A phenylalanine on a surface loop, ringed by binder side chains, is the landmark of this site on a cytochrome P460 family protein from Oceanospirillaceae. The binder is a nanobody, with residues numbered sequentially along each chain rather than by an antibody scheme. All structures and binding effects here are a prediction model's presumably sensible guesses, and none has been measured.

Target sequence: MIKIICSQSTKLACLLALLTASVLNTTYAEDLPSPAKFNTDNELILPLNYREWVQVGSNVSPNELNNGKAPFNEMRTIYMDRGAFQHWKKTGKFRKGTLLLKEVMSAERYKGLTGSGYAAGDVVAVAGMLKDSEKFANEPGNWGFFRYPKLDNSELFQKTSKQFPTGKCSGCHVSGAQDDMVFTQHYPVLTDSKGTGRVAVPVE

Starting nanobody: QLQLVESGGGLVQAGGSMRLSCAASGSIWSYIMGWHRQAPGKQRELVAAIRLGRTYYDDSVKGRFTISRDNTKNTVYLQMNSLKVEDTAVYYCARGFGFGEEDFYWGQGTQVTVSS

Here is the predicted structure of the unmutated complex.
């Protein structure tokens, strides 16, 4: 609680200072900082709290729909860092430092109360994309792409990633992504919230 | 930068066996390692794949072909038994992370010809 001691002649200045501080605080509220961190070898460190971020998308790619180009039934969950999501809700744009992480999981067939389907199994791969106009000035949309395979003969994932070579990942994103290299057309959480702040189903 | 080199192809009589090898210049453990084949005038098709301990086989080769690997040599194998004339194709080794065909690194291919 700020204690303010004012004479009558300074009450207006104290009130204005208090009001401007309140307006400045609301005007300058910052989104959470980007979780992207690089080690001394310029490798992107996998943020281990990414499951606490905003889940913006999910999909399944069964072999039966893919003509042998997806030999394993796999599911994906896409997480967007919380600060980038705060920025996206307000502006409809991806800020510098936006980090999206994709978990690839086996898709396990099951029978359930709602019929037969697929459920997520073990994580088999993690991949990321990071927006940075300085680090990736020569990349489409200023996005770098990163991959975190399991270590040889291990269930442990690689902790850091070098940027993947230009063209290996970006080509698919240039040709297929609706918004700034991101497949937002598949992510209703992003489509609904773009510049609008809407983060839930519409209600009466 | 990843290189995949296939070997072991050639001519074989129908009903015979053949083993293909694919030497990778990098890790294979957690990647999708696959054998694809392309017959003249046909599209390239996935024949078999391995990732982490899971295997996949196209229905046309189940029970006849076996994919395996040696992680210490970064090498993937395709053991082909009971070969049929229909198995005649160029066989390609591929490594992917799981993001579709543009994700794959491809070998040069090795010809397999099955004579009647």
């Amino acid at each position: 609680m700020i204690k303010i001691i004012c004479s009558q002649s300074t009450k207006l200045a104290c009130l204005l200072a208090l009001l401007t501080a309140s307006v400045l605080n609301t005007t300058y509220a910052e989104d959470l900082p980007s979780p992207a961190k690089f080690n001394t070898d310029n490798e992107l460190i996998l943020p281990l709290n990414y499951r606490e971020w905003v889940q913006v998308g999910s999909n399944v790619s069964p072999n039966e729909l893919n003509n042998g180009k997806a030999p394993f039934n796999e599911m994906r969950t896409i997480y967007m860092d919380r600060g980038a999501f705060q920025h996206w809700k307000k502006t409809g744009k991806f800020r510098k430092g936006t980090l999206l992480l994709k978990e690839v999981m086996s898709a396990e067939r099951y029978k359930g109360l709602t019929g037969s389907g697929y459920a997520a199994g073990d994580v088999v791969a993690v991949a990321g994309m990071l927006k940075d106009s300085e680090k990736f000035a020569n990349e489409p949309g200023n996005w770098g792409f990163f991959r975190y395979p399991k270590l040889d003969n291990s269930e442990l994932f690689q902790k850091t990633s070098k940027q993947f070579p230009t063209g290996k990942c970006s080509g698919c994103h240039v040709s297929g992504a609706q918004d700034d290299m991101v497949f937002t057309q598949h992510y209703p959480v992003l489509t609904d919230s773009k510049g609008t702040g809407r983060v839930a189903v519409p209600v009466e | 930068q990843l290189q995949l080199v296939e070997s072991g192809g050639g001519l074989v009589q129908a009903g015979g066996s053949m083993r293909l090898s694919c030497a990778a210049s990098g890790s294979i453990w957690s990647y999708i390692m696959g054998w694809h084949r392309q017959a003249p005038g046909k599209q390239r098709e996935l024949v078999a794949a391995i990732r982490l301990g899971r295997t996949y086989y196209d229905d046309s080769v189940k029970g006849r072909f076996t994919i395996s690997r040696d992680n210490t040599k970064n090498t993937v194998y395709l053991q082909m038994n009971s070969l049929k004339v229909e198995d005649t194709a160029v066989y390609y080794c591929a490594r992917g992370f799981g993001f579709g065909e543009e994700d794959f690194y491809w070998g040069q291919g090795t010809q397999v010809t099955v004579s009647s």

Each variant is compared with the parent sequence, meaning the best design up to that point.

What does W29Y+F99Y do? In the binder's CDR1, Trp29 lies against target Lys150, Asp152 and Asn153 and hydrogen-bonds to the backbone of Leu151 and Ser154. In CDR3, Phe99 touches target Lys102, Val104 and Ala127.

Prediction: The modelled interaction is about the same, and the parent sequence stays. Tyr29 keeps the packing but not the hydrogen bonds, while Tyr99 moves to target Ser61, Asn66, Lys69 and Ala70. An aromatic ring may suffice at both positions, though opposing effects could cancel.

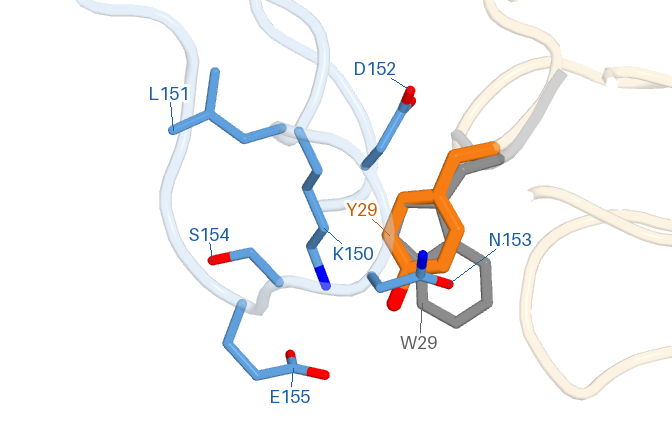
W29Y beside target Lys150 to Glu155, with the old side chain gray, the new one orange and target residues blue. In every panel, a dashed line is a polar contact in that particular model; some don't hold up in repeat predictions, and the text doesn't count them.

How does S27R+W29L fare? Binder Ser27 hydrogen-bonds to target Asp152, on the loop that Trp29 covers.

Prediction: This variant is expected to be a far weaker binder. It cannot be placed reliably on the target, so there are no contacts to interpret. Leucine may be a poor substitute for a flat ring, but the arginine could also be responsible.

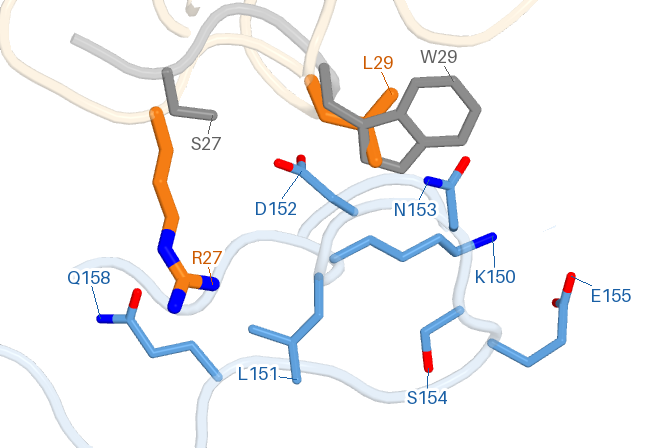
S27R+W29L with the target loop around Lys150, Asp152 and Asn153.

What follows from E101D, which shortens the binder glutamate that forms a salt bridge with target Lys69?

Prediction: Expected binding hardly changes, and the mutation is not kept. Asp101 has no lasting target contact, which suggests that the Lys69 bridge contributes little, as is common for ion pairs exposed to water.

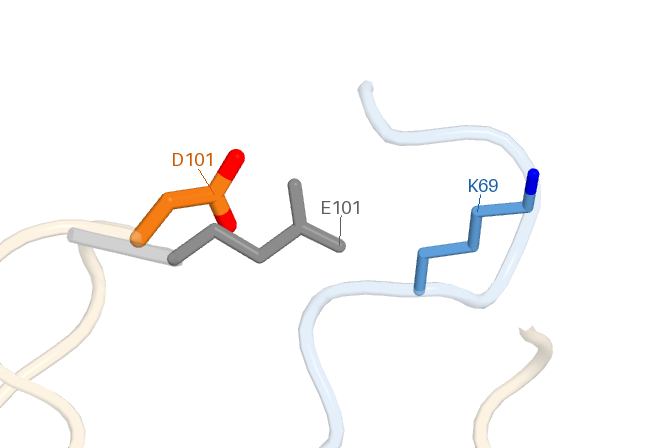
E101D next to target Lys69.

What happens when G98S adds a side chain in CDR3? Binder Gly98 hydrogen-bonds through its backbone to target Arg76.

Prediction: The modelled interaction gets stronger, and this becomes the parent sequence. Ser98 gives up that bond and rests against target Val104. Binder Phe99 leaves target Lys102, Val104 and Ala127 for Ser61, Asn66 and Lys69. Serine, being less flexible than glycine, may settle the loop while filling a small space.

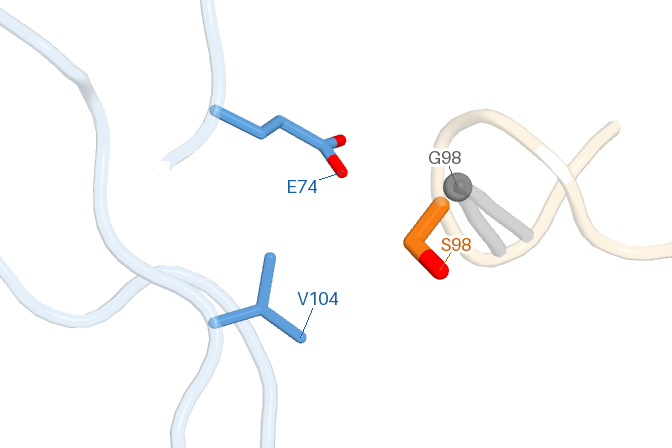
G98S near target Glu74 and Val104.

How does G96Q+E102I compare? Binder Gly96 has no stable contact with the target, and Glu102 touches target Cys172.

Prediction: The variant is a better predicted binder, and both mutations are carried forward. Gln96 still lacks a steady partner and Ile102 still touches Cys172, so the contacts do not explain the gain. A stiffer loop or a less polar neighbor for the cysteine could contribute.

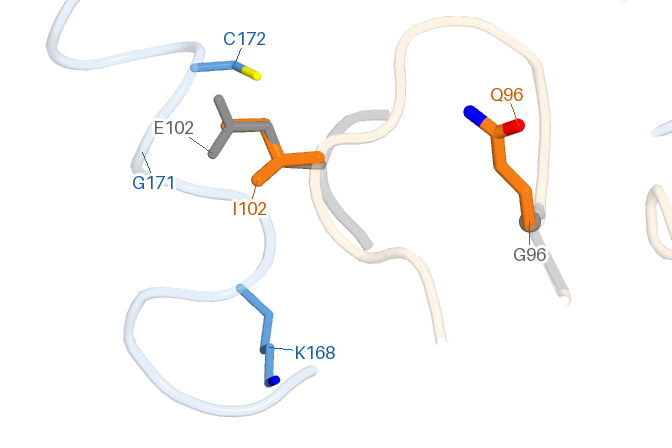
G96Q+E102I with target Lys168, Gly171 and Cys172.

What is the effect of A49L+R54Q in CDR2? Binder Ala49 sits against target Pro71 and Phe72, while binder Arg54 touches Phe72 and pairs with target Glu108.

Prediction: The pair is expected to hurt greatly. Both new residues keep their packing partners, but the salt bridge goes, and binder Leu46 loses target Pro71. The larger Leu49 may crowd this loop, although its effect is not isolated.

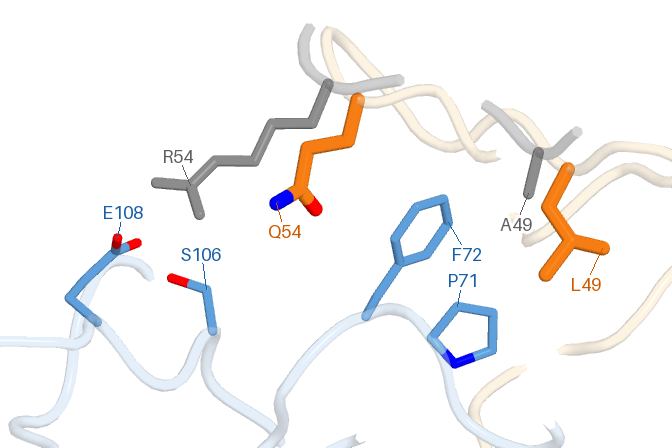
A49L+R54Q with target Pro71, Phe72, Ser106 and Glu108.

Where does I50R+L52I lead? Binder Ile50 only grazes target Phe72, and Leu52 lies against target Val124 and Lys150.

Prediction: The modelled interaction gets much weaker, and no dependable binding arrangement emerges. A charge replacing hydrophobic Ile50, or branching closer to the backbone at position 52, might distort CDR2.

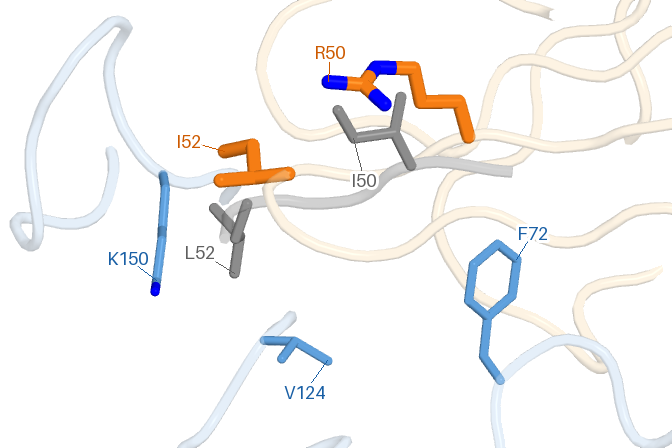
I50R+L52I with target Phe72, Val124 and Lys150.

What about I50L+R51N? Next to the lightly engaged Ile50, binder Arg51 touches target Phe72 and Val124 and forms a salt bridge with Glu74.

Prediction: This is a far poorer predicted binder. Leu50 still just brushes Phe72, while Asn51 keeps that contact and hydrogen-bonds to target Arg147. The nanobody shifts, and its Ala49 loses target Pro71. The displacement may matter more than any single lost bond.

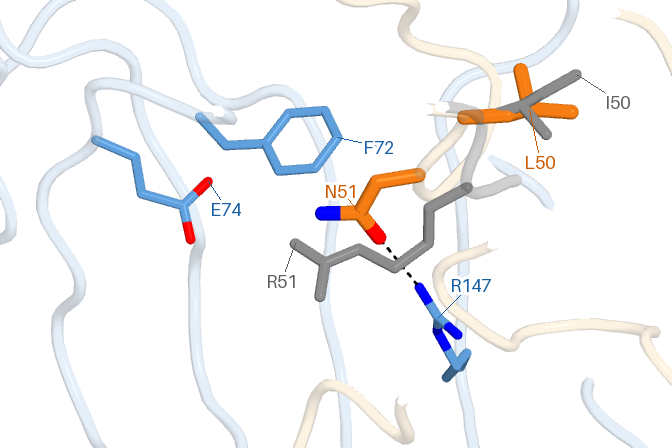
I50L+R51N near target Phe72, Glu74 and Arg147, with the old binder laid onto the new pose.

How does R51Q+E101D turn out? Binder Arg51 contacts target Phe72, Val124 and Glu74, and in this parent sequence Glu101 pairs with target Arg147.

Prediction: The variant is expected to be a stronger binder and becomes the parent sequence. Gln51 keeps only Phe72, Asp101 retains the Arg147 bridge, and binder Arg54 loses its bridge to target Glu108. The two CDR2 salt bridges therefore look dispensable. No new contact accounts for the gain, and because E101D alone was neutral in an earlier background, R51Q is a plausible but unproven source.

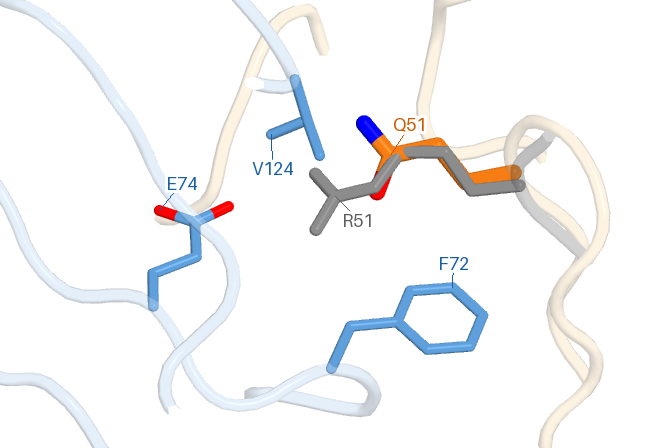
R51Q with target Phe72, Glu74 and Val124.

What does F99V do on its own? Binder Phe99 lies among target Ser61, Asn66, Lys69 and Ala70, and its backbone hydrogen-bonds to Glu74 and Arg76.

Prediction: The mutation is expected to hurt. Val99 touches target Ala70, Phe72 and Glu74 but loses Ser61, Asn66, Lys69 and the bond to Arg76. Valine is probably too short for a space that phenylalanine and tyrosine can both span.

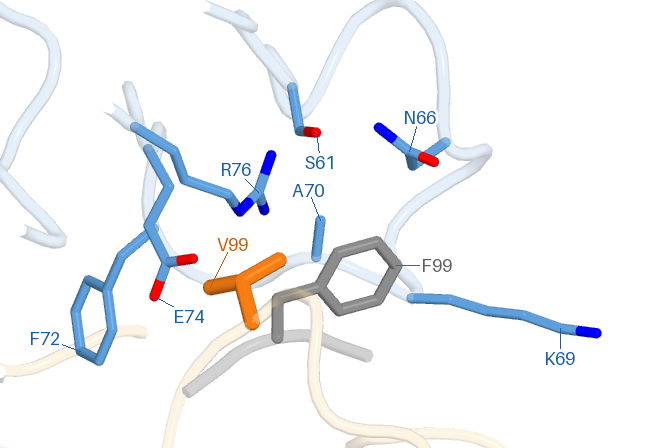
F99V among target Ser61, Asn66, Lys69, Ala70, Phe72, Glu74 and Arg76.

What comes of A49Y+F97V? Binder Ala49 meets target Pro71 and Phe72, and Phe97 covers target Ala125 to Ala127 and Arg147 to Pro149.

Prediction: A much weaker binder is expected, with no trustworthy placement on the target. Tyrosine may be too bulky at position 49, as leucine may have been, and valine may leave the strands beneath position 97 uncovered. The two effects cannot be separated.

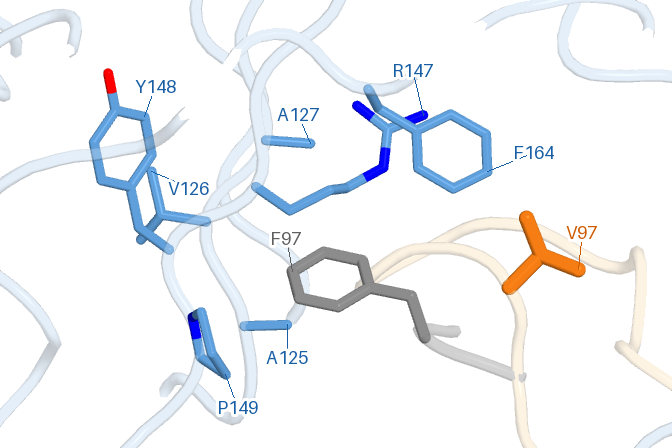
F97V near target Ala125 to Ala127 and Arg147 to Pro149, with the variant laid onto the earlier design's pose.

How does the interface respond to G100K+Y105V? Binder Gly100 has no regular target partner, while Tyr105 rests on target Phe164.

Prediction: The modelled interaction gets far weaker. Lys100 presses against target Arg76, binder Phe99 loses its backbone bond to that arginine, and Val105 holds no steady contact. Repulsion between positive charges and lost aromatic packing are both plausible causes.

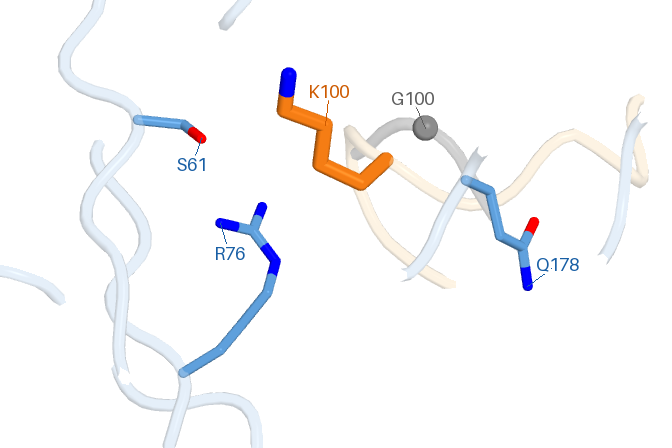
G100K with target Ser61, Arg76 and Gln178.

What results from T55Y+F99D? Binder Thr55 skims target Phe72, and Phe99 fills the space by target Ser61, Asn66, Lys69 and Ala70.

Prediction: The result is a poorer predicted binder. Tyr55 remains marginal and Asp99 has no stable target contact, although binder Asp103 gains a bridge to target Arg147. In light of F99V, the missing ring is the likelier cause.

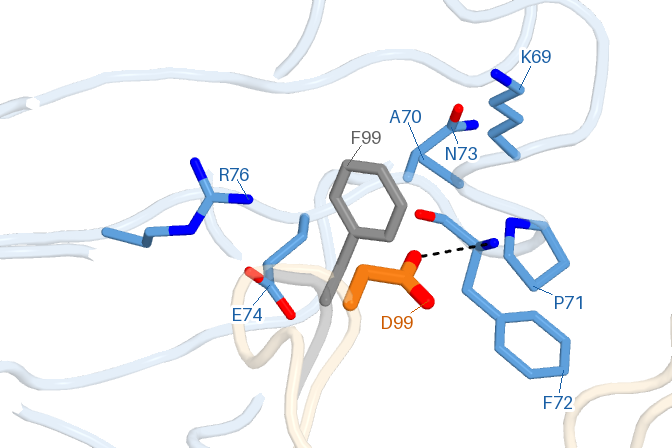
F99D beside target Lys69 to Glu74 and Arg76.

How does W29D+L52M perform? Binder Trp29 covers the target loop from Lys150 to Ser154, and Leu52 touches target Val124 and Lys150.

Prediction: Together they are expected to hurt severely. Asp29 touches target Leu151 and bonds to the Asp152 backbone, while Met52 scarcely reaches the target. Binder Ser27 and Asn71 lose their bonds to target Asp152 and Asn153, respectively. Reduced packing around target Lys150 may be the cost, through either mutation.

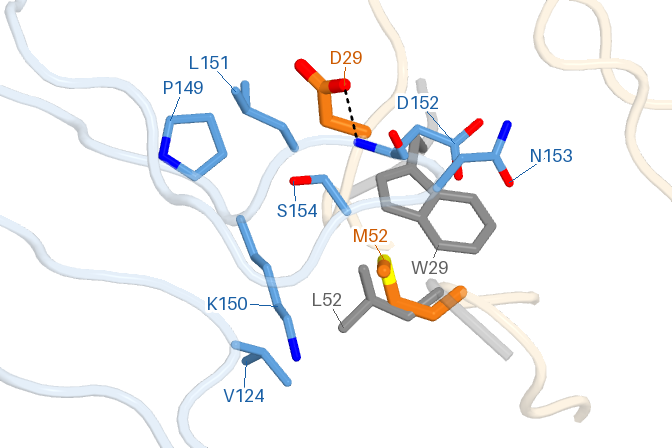
W29D+L52M with target Val124 and Pro149 to Ser154.

What changes with S27Y+I102W? Binder Ser27 hydrogen-bonds to target Asp152, and Ile102 now makes only glancing contact with target Phe164.

Prediction: This variant is a much poorer predicted binder. Tyr27 leans on Asp152 without the hydrogen bond, and Trp102 reaches target Cys172. Binder Trp29 and Ser30 lose their packing against target Lys150 and Pro149, respectively, so added bulk at either position may unseat CDR1.

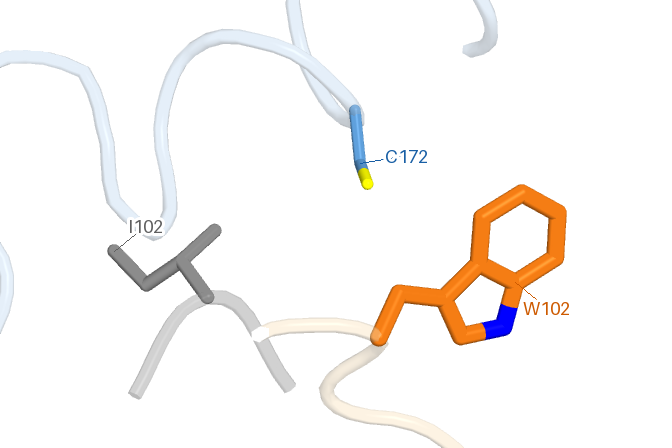
I102W near target Cys172, with the old binder laid onto the new pose.

What does G100R+I102Y bring? Binder Gly100 makes no consistent contact, and Ile102 lies just within reach of target Phe164.

Prediction: The modelled interaction gets much weaker. Arg100 puts its positive charge beside target Arg76, and Tyr102 merely grazes target Arg147. As with Lys100, binder Phe99 loses its backbone bond to Arg76. The repetition suggests that a long, positive side chain fits poorly here, though both variants carry a second mutation.

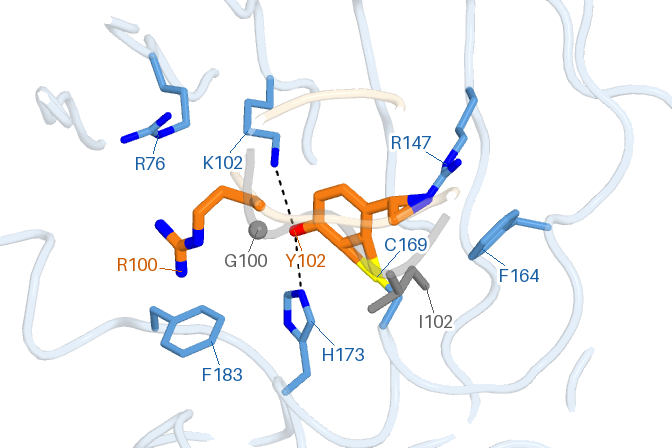
G100R+I102Y with target residues including Arg76, Arg147 and Phe164.

The best design overall carries R51Q+G96Q+G98S+E101D+E102I. It is a far better predicted binder than the start, and its interface is modelled with confidence.

Final sequence: QLQLVESGGGLVQAGGSMRLSCAASGSIWSYIMGWHRQAPGKQRELVAAIQLGRTYYDDSVKGRFTISRDNTKNTVYLQMNSLKVEDTAVYYCARQFSFGDIDFYWGQGTQVTVSS

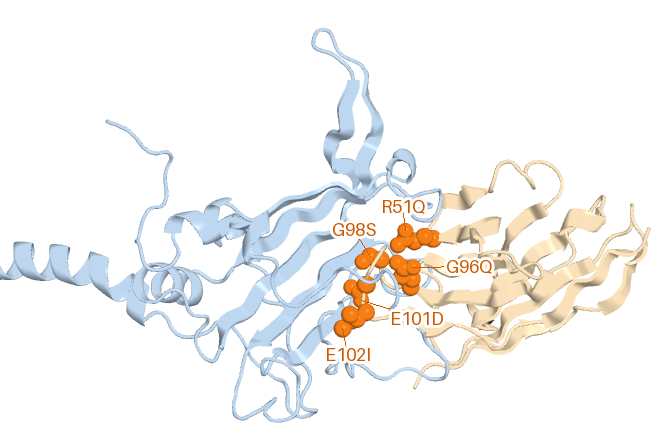
The whole final complex, with the target pale blue, the binder pale orange and side chains that differ from the start as orange spheres.

Against this target, the predictions favor aromatic side chains at binder positions 29, 97 and 99: Trp29 on the target's Lys150 to Ser154 loop, Phe97 across the strands bearing Val126 and Arg147, and Phe99 beside Asn66 and Lys69. Single mutations support the ring at 99 and serine over glycine at 98, against target Val104. The other preferences rest on paired mutations and are less certain.

Around target Pro71 and Phe72, the favored binder has a small Ala49 and a neutral Gln51, with Ile32, Arg54 and Tyr56 also lining the phenylalanine. It keeps Ser27 for target Asp152, Ser30 on Pro149, Leu52 on Val124, an acid at 101 for Arg147 and Tyr105 on Phe164. The predictions disfavor variants with bulk at binder positions 27 or 49, a large ring at 102, a positive charge at 50 or 100, or a nonaromatic residue at 29, 97 or 99. Overall, close packing appears to matter more here than preserving every salt bridge.